# Changes to a minibinder against a Fervidicoccus ParB/Sulfiredoxin domain-containing protein

Target sequence: MIPADKLINRTALAKREELLPHEKTDELTVEIVAKMMLKERVVRVPVLVEYKYGVILDGHHRVEALKRFGIELVPVYIVDYNPEDIAVFSRRKDLVVSKDEVIRRATAKDLFPHKSTRHVLRGGGIPCSIIYLEEHNEGKAPLPLVSFRKRAS

Starting binder: NRLEEFLKLLRLFEKKFDRGDSFDLDDSDDSFLFESFIRSFEKLTGSSSGGFDIDSFLSLASDASLSSPEAEELVEELEELYIRFNRRFRRRRQ

Folding the sequences together gives this model.
């Protein structure tokens, strides 16, 4: 496993159990995402994750869909959650969000309602790739397996 | 049956729209859902060049019993999203 601070701005595979959501999911949306993923058997856009704690910044419904399939490894794109590389906005008129609040809610398991935040990469978005759900050897180079920092202290 | 699977998908999108949800192509889940929907539509109709055939779509929506004013609004929203999707994801590769 490779430490996440060595994989900033890279696509990797993360154990689903190491990822921390910051938002609740919407059941109808998870149902649709799951049906489409099962039909296509791919993850086209990696889940966006910050490197320190493995907090999911974008892709909560795809992670929940993978959980329903019992798939342990999640394709992730790892970023440094600094002001220059990524911005966060509220999707709700009466909700103020900040990067500190996103991290606090994720680590305290005090999740925002679904569709509360919107994260935008300043460098033009997440690199698109086609990653098959259960197979890493269909002619594609394997992705590195990432590990995240423990939060025990 | 590809037609039946498409109509089930269309009904799920209608339910999402009827709740007041909108599609935001800057949201990666919404972008994924819309891309997957368009692939299913193009596969069903044989359209591979990115042209949205409104008559074919209306015929399919009628088969799904989506004839209400809300269904017409859904069709308009999907057409607008299709145009924006092609501009953002297919034209930028030129």
């Amino acid at each position: 496993m490779i430490p996440a601070d060595k994989l900033i701005n890279r696509t990797a595979l993360a154990k689903r159990e190491e990822l921390l959501p910051h938002e609740k999911t919407d059941e109808l949306t998870v149902e649709i995402v799951a049906k489409m993923m099962l039909k296509e058997r791919v993850v086209r856009v990696p889940v966006l994750v910050e490197y320190k704690y493995g907090v999911i910044l974008d892709g909560h419904h795809r992670v929940e869909a993978l959980k329903r399939f019992g798939i342990e490894l999640v394709p992730v794109y790892i970023v440094d959650y600094n002001p220059e590389d990524i911005a966060v906005f509220s999707r709700r008129k009466d909700l103020v969000v900040s990067k500190d609040e996103v991290i606090r809610r994720a680590t305290a398991k005090d999740l925002f309602p679904h569709k509360s935040t919107r994260h935008v990469l300043r460098g033009g978005g997440i690199p698109c790739s086609i990653i098959y759900l259960e197979e890493h050897n269909e002619g594609k180079a394997p992705l590195p397996l990432v590990s995240f920092r423990k939060r025990a202290s | 049956n590809r037609l039946e699977e498409f109509l089930k998908l269309l009904r799920l999108f209608e339910k999402k729209f009827d709740r007041g949800d909108s599609f935001d192509l800057d949201d990666s889940d919404d972008s994924f859902l819309f891309e997957s929907f368009i692939r299913s539509f193009e596969k069903l109709t044989g359209s591979s060049s990115g042209g949205f055939d409104i008559d074919s779509f209306l015929s399919l929506a009628s088969d799904a019993s989506l004839s209400s004013p809300e269904a017409e609004e859904l069709v308009e929203e999907l057409e607008e999203l299709y145009i924006r999707f092609n501009r953002r994801f297919r034209r930028r590769r030129q």

The site centred on a target helix bearing Ile32, Val33 and Met36, a hydrophobic patch bordered by charged residues, including Asp26, Lys39, Arg62, Arg91 and Lys115. The binder met it with helix 1, helix 2 and the acidic loop between them.

All structures were computer models, and every effect on binding was predicted from them rather than measured. Below, target residues are marked as such, all others belong to the binder, and "the parent" is the best design at the time.

## p.Ser28Ala and p.Arg39Gln

In helix 2, Ser28 hydrogen-bonded to target Asp58 and Arg62, while Arg39 lay against the like-charged target Arg44. Predicted affinity fell sharply, and the parent stayed. The mutant could not be placed reliably. Alanine's lack of a hydroxyl may have mattered, but neither change was tested alone.

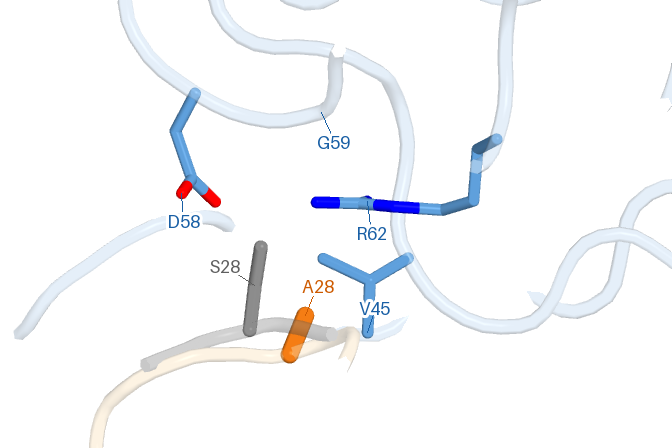
The p.Ser28Ala change near target Asp58 and Arg62, with the old side chain gray, the new one orange and target residues blue. Only one of the repeated predictions is pictured each time, with dashes for its possible hydrogen bonds; the discussion ignores those that don't recur across predictions.

## p.Asp29Leu and p.Glu35Arg

Asp29, in helix 2, hydrogen-bonded to target His61 and formed a salt bridge with target Arg62; Glu35 only grazed target Arg44. By the model, this mutant was less likely to bind, and it was dropped. Its binding mode was uncertain, though leucine could not have supplied either polar interaction.

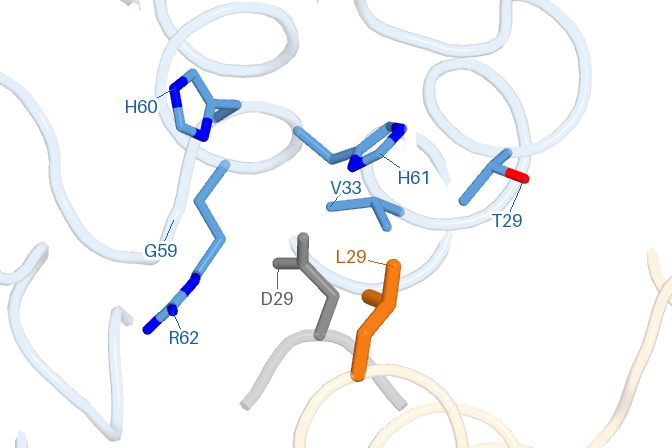
The p.Asp29Leu change beside target Val33, His61 and Arg62.

## p.Arg19Ala and p.Phe41Leu

Arg19, in helix 1, paired with target Asp26 and leaned on target Leu28. Phe41, in helix 2, had no lasting target contact. The changes lowered predicted affinity and were discarded. No dependable complex emerged; losing the salt bridge or disturbing the binder's own packing could have been responsible.

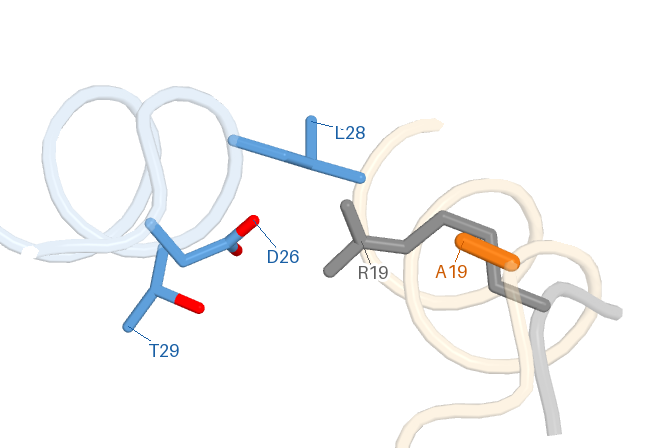
The p.Arg19Ala change near target Asp26 and Leu28.

## p.Leu9Ile and p.Leu33Val

Leu9, in helix 1, rested on target Met36, and Leu33, in helix 2, on target Ile32 and Val33. Predicted affinity rose greatly, and this mutant became the parent.

Both positions kept their partners, while Ile9 added target Lys39 and Val33 added target Met36. Nearby, Asp29 settled against target Val33 and Ser36 against target Glu40. Asp24 gained a salt bridge to target Arg118, although Lys16 lost its hydrogen bond to target Thr29. Together, the two beta-branched side chains may have let the helices fit the patch more closely.

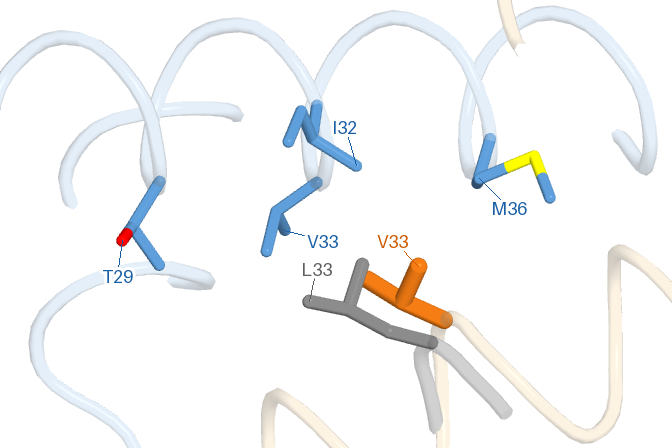
The p.Leu33Val change against target Ile32, Val33 and Met36.

## p.Lys8Val and p.Asp29Glu

Lys8, in helix 1, had no regular partner, whereas Asp29 touched target Val33, His61 and Arg62. The model rated binding less likely, so the parent remained.

Val8 reached target Lys35. Glu29 kept the salt bridge and added hydrogen bonds to the backbone of target His61 and Arg62, but left target Val33, and Ile9 lost target Lys39. With gains as well as losses, the contacts did not clearly explain the decline.

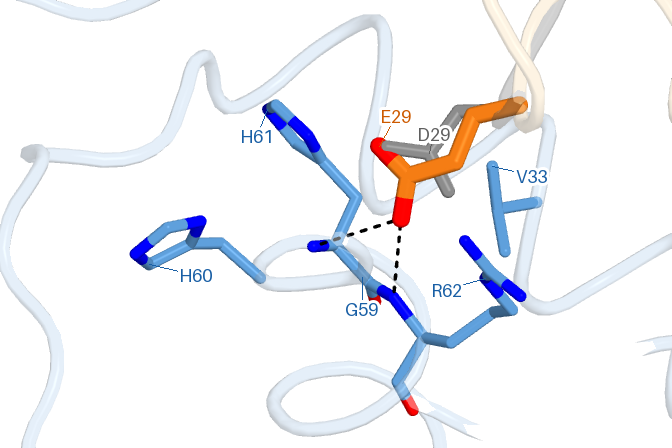
The p.Asp29Glu change near target Gly59, His61 and Arg62.

## p.Ser28Ala and p.Phe32Leu

Ser28 bonded to target Asp58 and Arg62, and Phe32, a turn along helix 2, covered target Met36 and Met37. A large fall in predicted affinity ruled this mutant out.

The binder shifted: Ala28 met target Val45, Leu32 lay on target Met36 and Arg44, and Ile9 moved from target Met36 and Lys39 to target Ile32. Removing both the hydroxyl and the aromatic ring may have loosened the seating of helix 2.

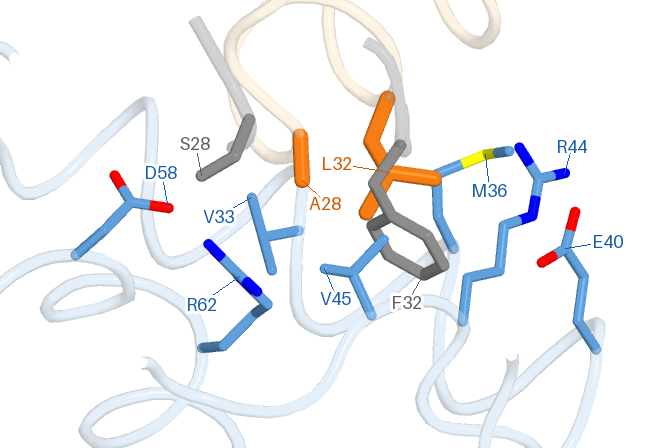
The p.Phe32Leu and p.Ser28Ala changes among target Met36, Arg44, Val45, Asp58 and Arg62.

## p.Arg19Ile and p.Ser28Thr

Arg19 held target Asp26 and Leu28, while Ser28 engaged target Asp58 and Arg62. The mutant was far less likely to bind, by the model, and was set aside. Its placement was unresolved. Isoleucine could not form the salt bridge, a plausible cost, while threonine's share remained unknown.

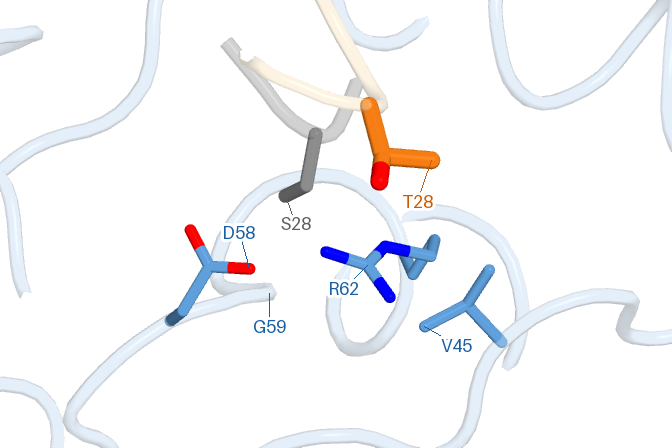
The p.Ser28Thr change beside target Asp58 and Arg62.

## p.Val33Ile and p.Phe37Met

Val33 sat on target Ile32, Val33 and Met36, and Phe37, also in helix 2, brushed target Met36. Predicted affinity fell, leaving the parent in place.

Ile33 lost target Met36, which Met37 only skimmed. The packing gained earlier by Ile9, Asp29 and Ser36 also disappeared. This resembled the interface with Leu33, suggesting that position 33 had little room for anything larger than valine.

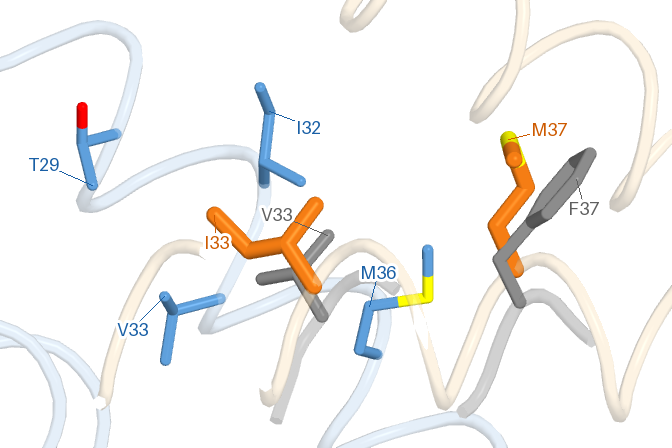
The p.Val33Ile and p.Phe37Met changes near target Ile32, Val33 and Met36.

## p.Glu5Trp and p.Ser28Lys

Glu5, in helix 1, scarcely reached target Lys39; Ser28 still hydrogen-bonded to target Asp58 and Arg62. The model made this mutant far more likely to bind, and both changes were carried forward.

Trp5 lay against target Met36 and Lys39, and Phe32 gained target Glu40. Lys28 made only glancing contact with serine's former partners, so those hydrogen bonds were dispensable here. The broad indole ring probably helped by covering methionine and lysine's hydrocarbon stem, although its effect was not separated from that of Lys28.

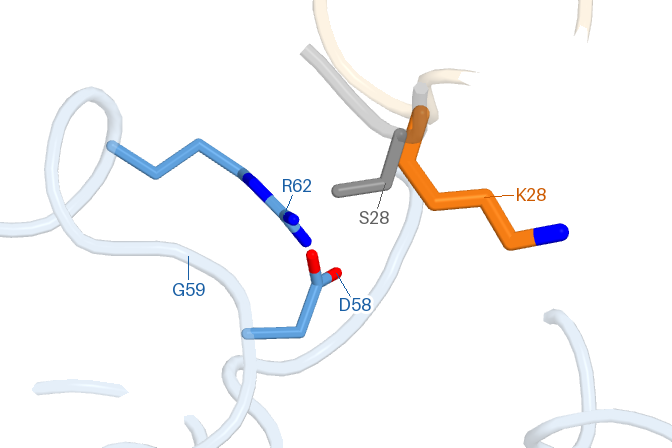
The p.Ser28Lys change near target Asp58, Gly59 and Arg62.

## p.Leu12Arg and p.Lys28Pro

Leu12, in helix 1, nestled among target Leu28, Glu31, Ile32 and Lys35, while Lys28 grazed target Asp58 and Arg62. Predicted affinity dropped steeply, and neither change was kept.

In a shifted complex, Arg12 paired with target Asp26, Pro28 touched target Val45 and Arg62, and Ile9 lost target Lys35 and Met36. A charge at a packing position, proline's backbone constraint, or both may have displaced the binder.

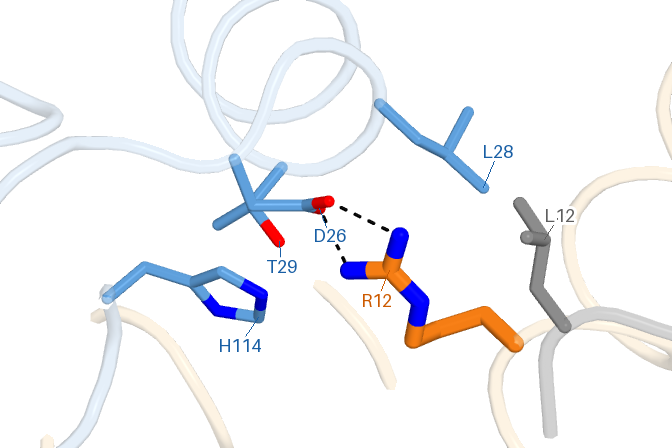
The p.Leu12Arg change near target Asp26 and Leu28, with the old binder laid onto the new pose.

## p.Trp5Asn and p.Asp24Trp

Trp5 covered target Met36 and Lys39, and Asp24, in the loop, formed a salt bridge with target Arg91. Modelled binding became much less likely, so the parent stood. No convincing arrangement was found, perhaps because a large packing surface and a charge pair were removed together.

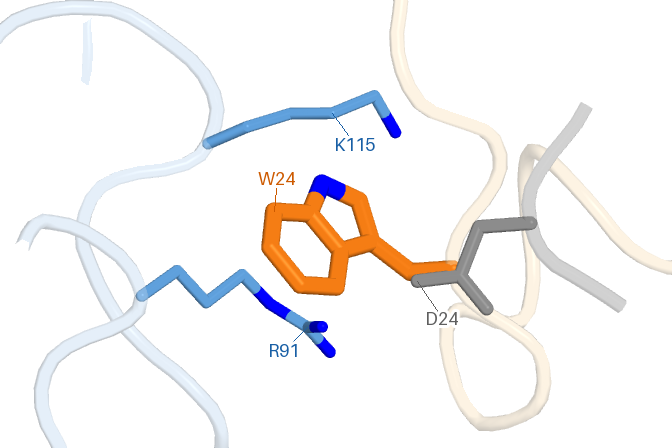
The p.Asp24Trp change beside target Arg91 and Lys115.

## p.Lys16Met and p.Asp29Glu

Lys16, in helix 1, sat near the like-charged target Lys115; Asp29 touched target Val33 and paired with target Arg62. This mutant lost much predicted affinity and was rejected. Its position was uncertain, but any relief of repulsion was apparently outweighed, possibly by glutamate's extra length.

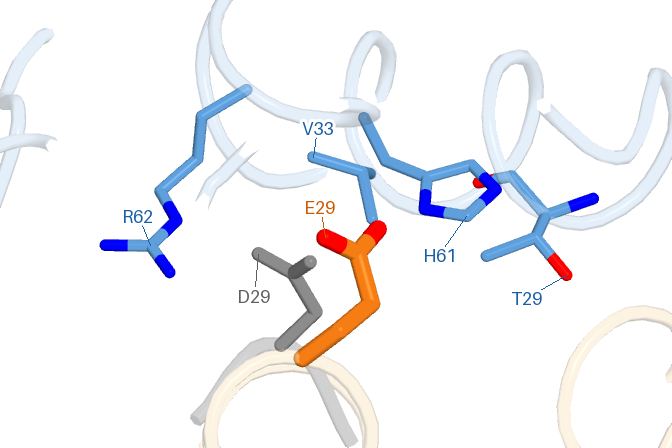
The p.Asp29Glu change near target Val33 and Arg62, with the mutant laid onto the parent's pose.

## p.Trp5Arg and p.Phe13Gln

Along helix 1, Trp5 contacted target Met36 and Lys39, and Phe13 met target Ile32. The parent was retained, as predicted affinity fell heavily. Modelling gave no trustworthy complex. Replacing both aromatics probably weakened hydrophobic packing, and Arg5 may have repelled target Lys39.

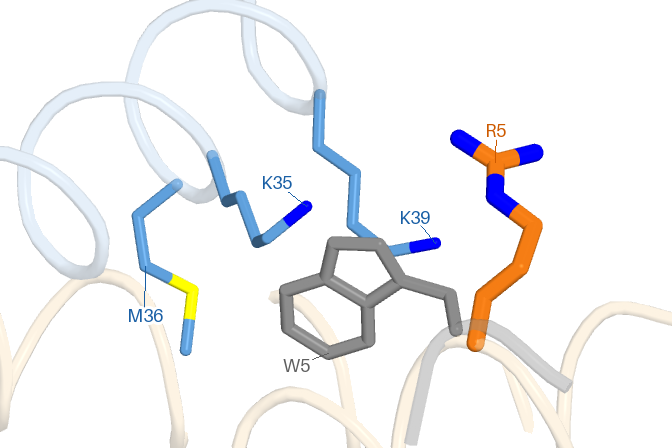
The p.Trp5Arg change near target Lys35, Met36 and Lys39.

## p.Asp21Glu and p.Asp29Glu

Asp21, in the loop, lay near the similarly negative target Asp26, while Asp29 engaged target Val33 and Arg62. By the model, lengthening both made binding far less likely, and the mutant was dropped. Its geometry was unresolved, but preserving charge was evidently insufficient.

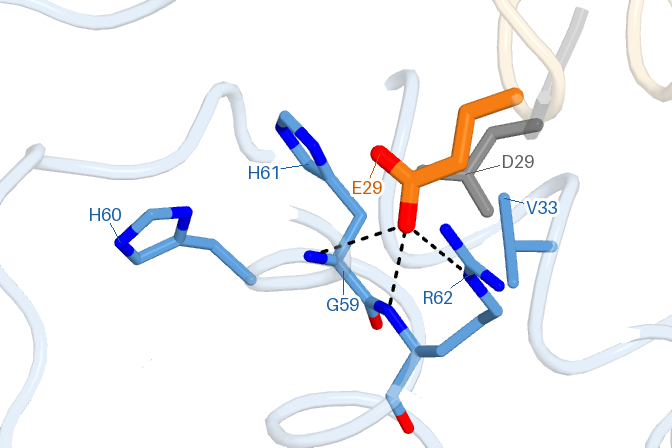
The p.Asp29Glu change among target Val33, His61 and Arg62.

## p.Asp29Asn and p.Phe37Trp

Asp29 paired with target Arg62 beside target Val33, and Phe37 lightly touched target Met36. Predicted affinity sank far below that of the parent, which stayed. No reliable placement emerged. Neutral asparagine would have forfeited the salt bridge, and tryptophan may have added crowding.

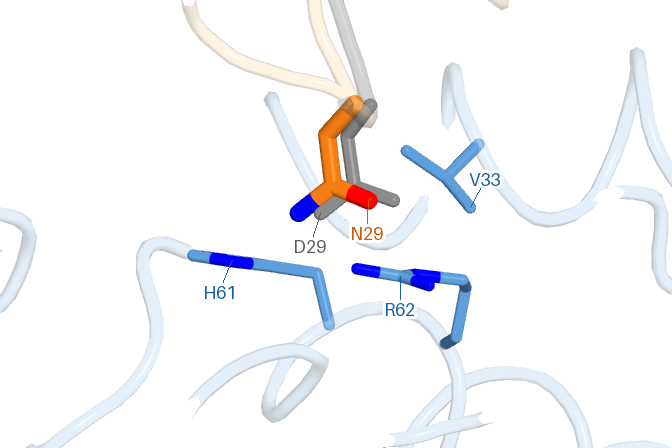
The p.Asp29Asn change near target Val33, His61 and Arg62, with the mutant laid onto the parent's pose.

## p.Phe13Glu and p.Val33Tyr

Phe13 touched target Ile32, and Val33 fitted against target Ile32, Val33 and Met36. The model judged this mutant much less likely to bind, and it was not adopted. Without a dependable structure, plausible explanations were a charge beside the hydrophobic patch and an oversized ring at position 33.

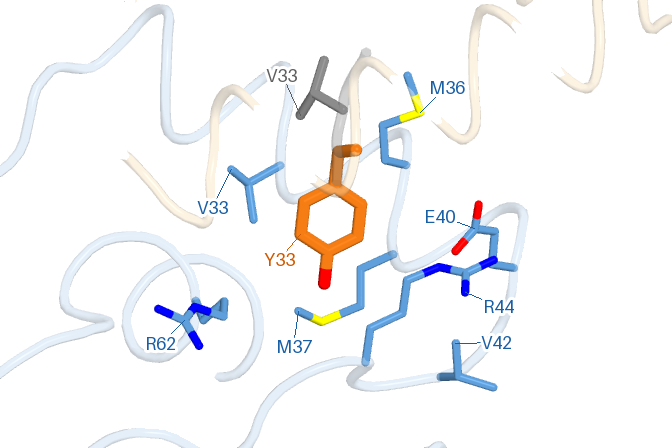
The p.Val33Tyr change near target Val33, Met36, Met37 and Glu40.

## The resulting design

The best design carried p.Glu5Trp, p.Leu9Ile, p.Ser28Lys and p.Leu33Val. Its modelled interface was confident, and its predicted affinity was far above the starting binder's.

Final binder: NRLEWFLKILRLFEKKFDRGDSFDLDDKDDSFVFESFIRSFEKLTGSSSGGFDIDSFLSLASDASLSSPEAEELVEELEELYIRFNRRFRRRRQ

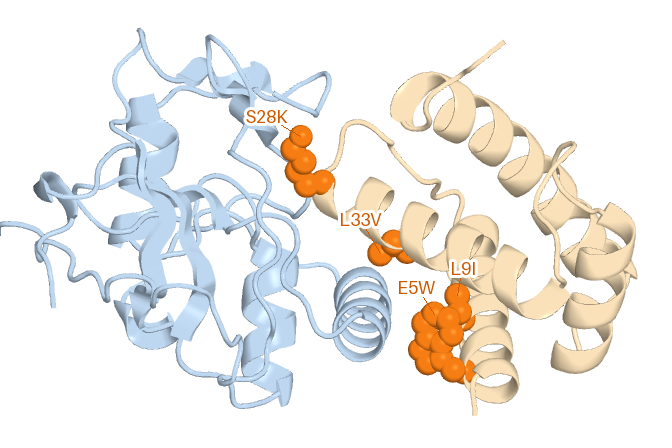
The whole final complex, with the target pale blue, the binder pale orange and side chains that differ from the start as orange spheres.

## What the predictions favored

The predictions favored hydrophobic cover around target Ile32 and Met36: aromatics at binder positions 5, 13 and 32, isoleucine at 9, leucine at 12 and a compact valine at 33. Because changes came in pairs, these individual preferences remained inferences.

Around that core, the favored design matched charges: Arg19 with target Asp26, Asp24 and Asp27 with target Arg91, Asp29 with target Arg62, and Asp30 with target Lys115. Ser36 and Ser40 hydrogen-bonded to target Glu40 and Lys39, respectively. Position 29 appeared to need a short acid, since every mutant with leucine, asparagine or glutamate there fared worse. Position 28 accepted lysine alongside Trp5, whereas alanine, threonine and proline occurred only in losing mutants.

The predictions argued against removing the salt bridges at 19, 24 or 29, enlarging residues 33 and 37, or putting polar or charged side chains in place of Trp5, Leu12 or Phe13.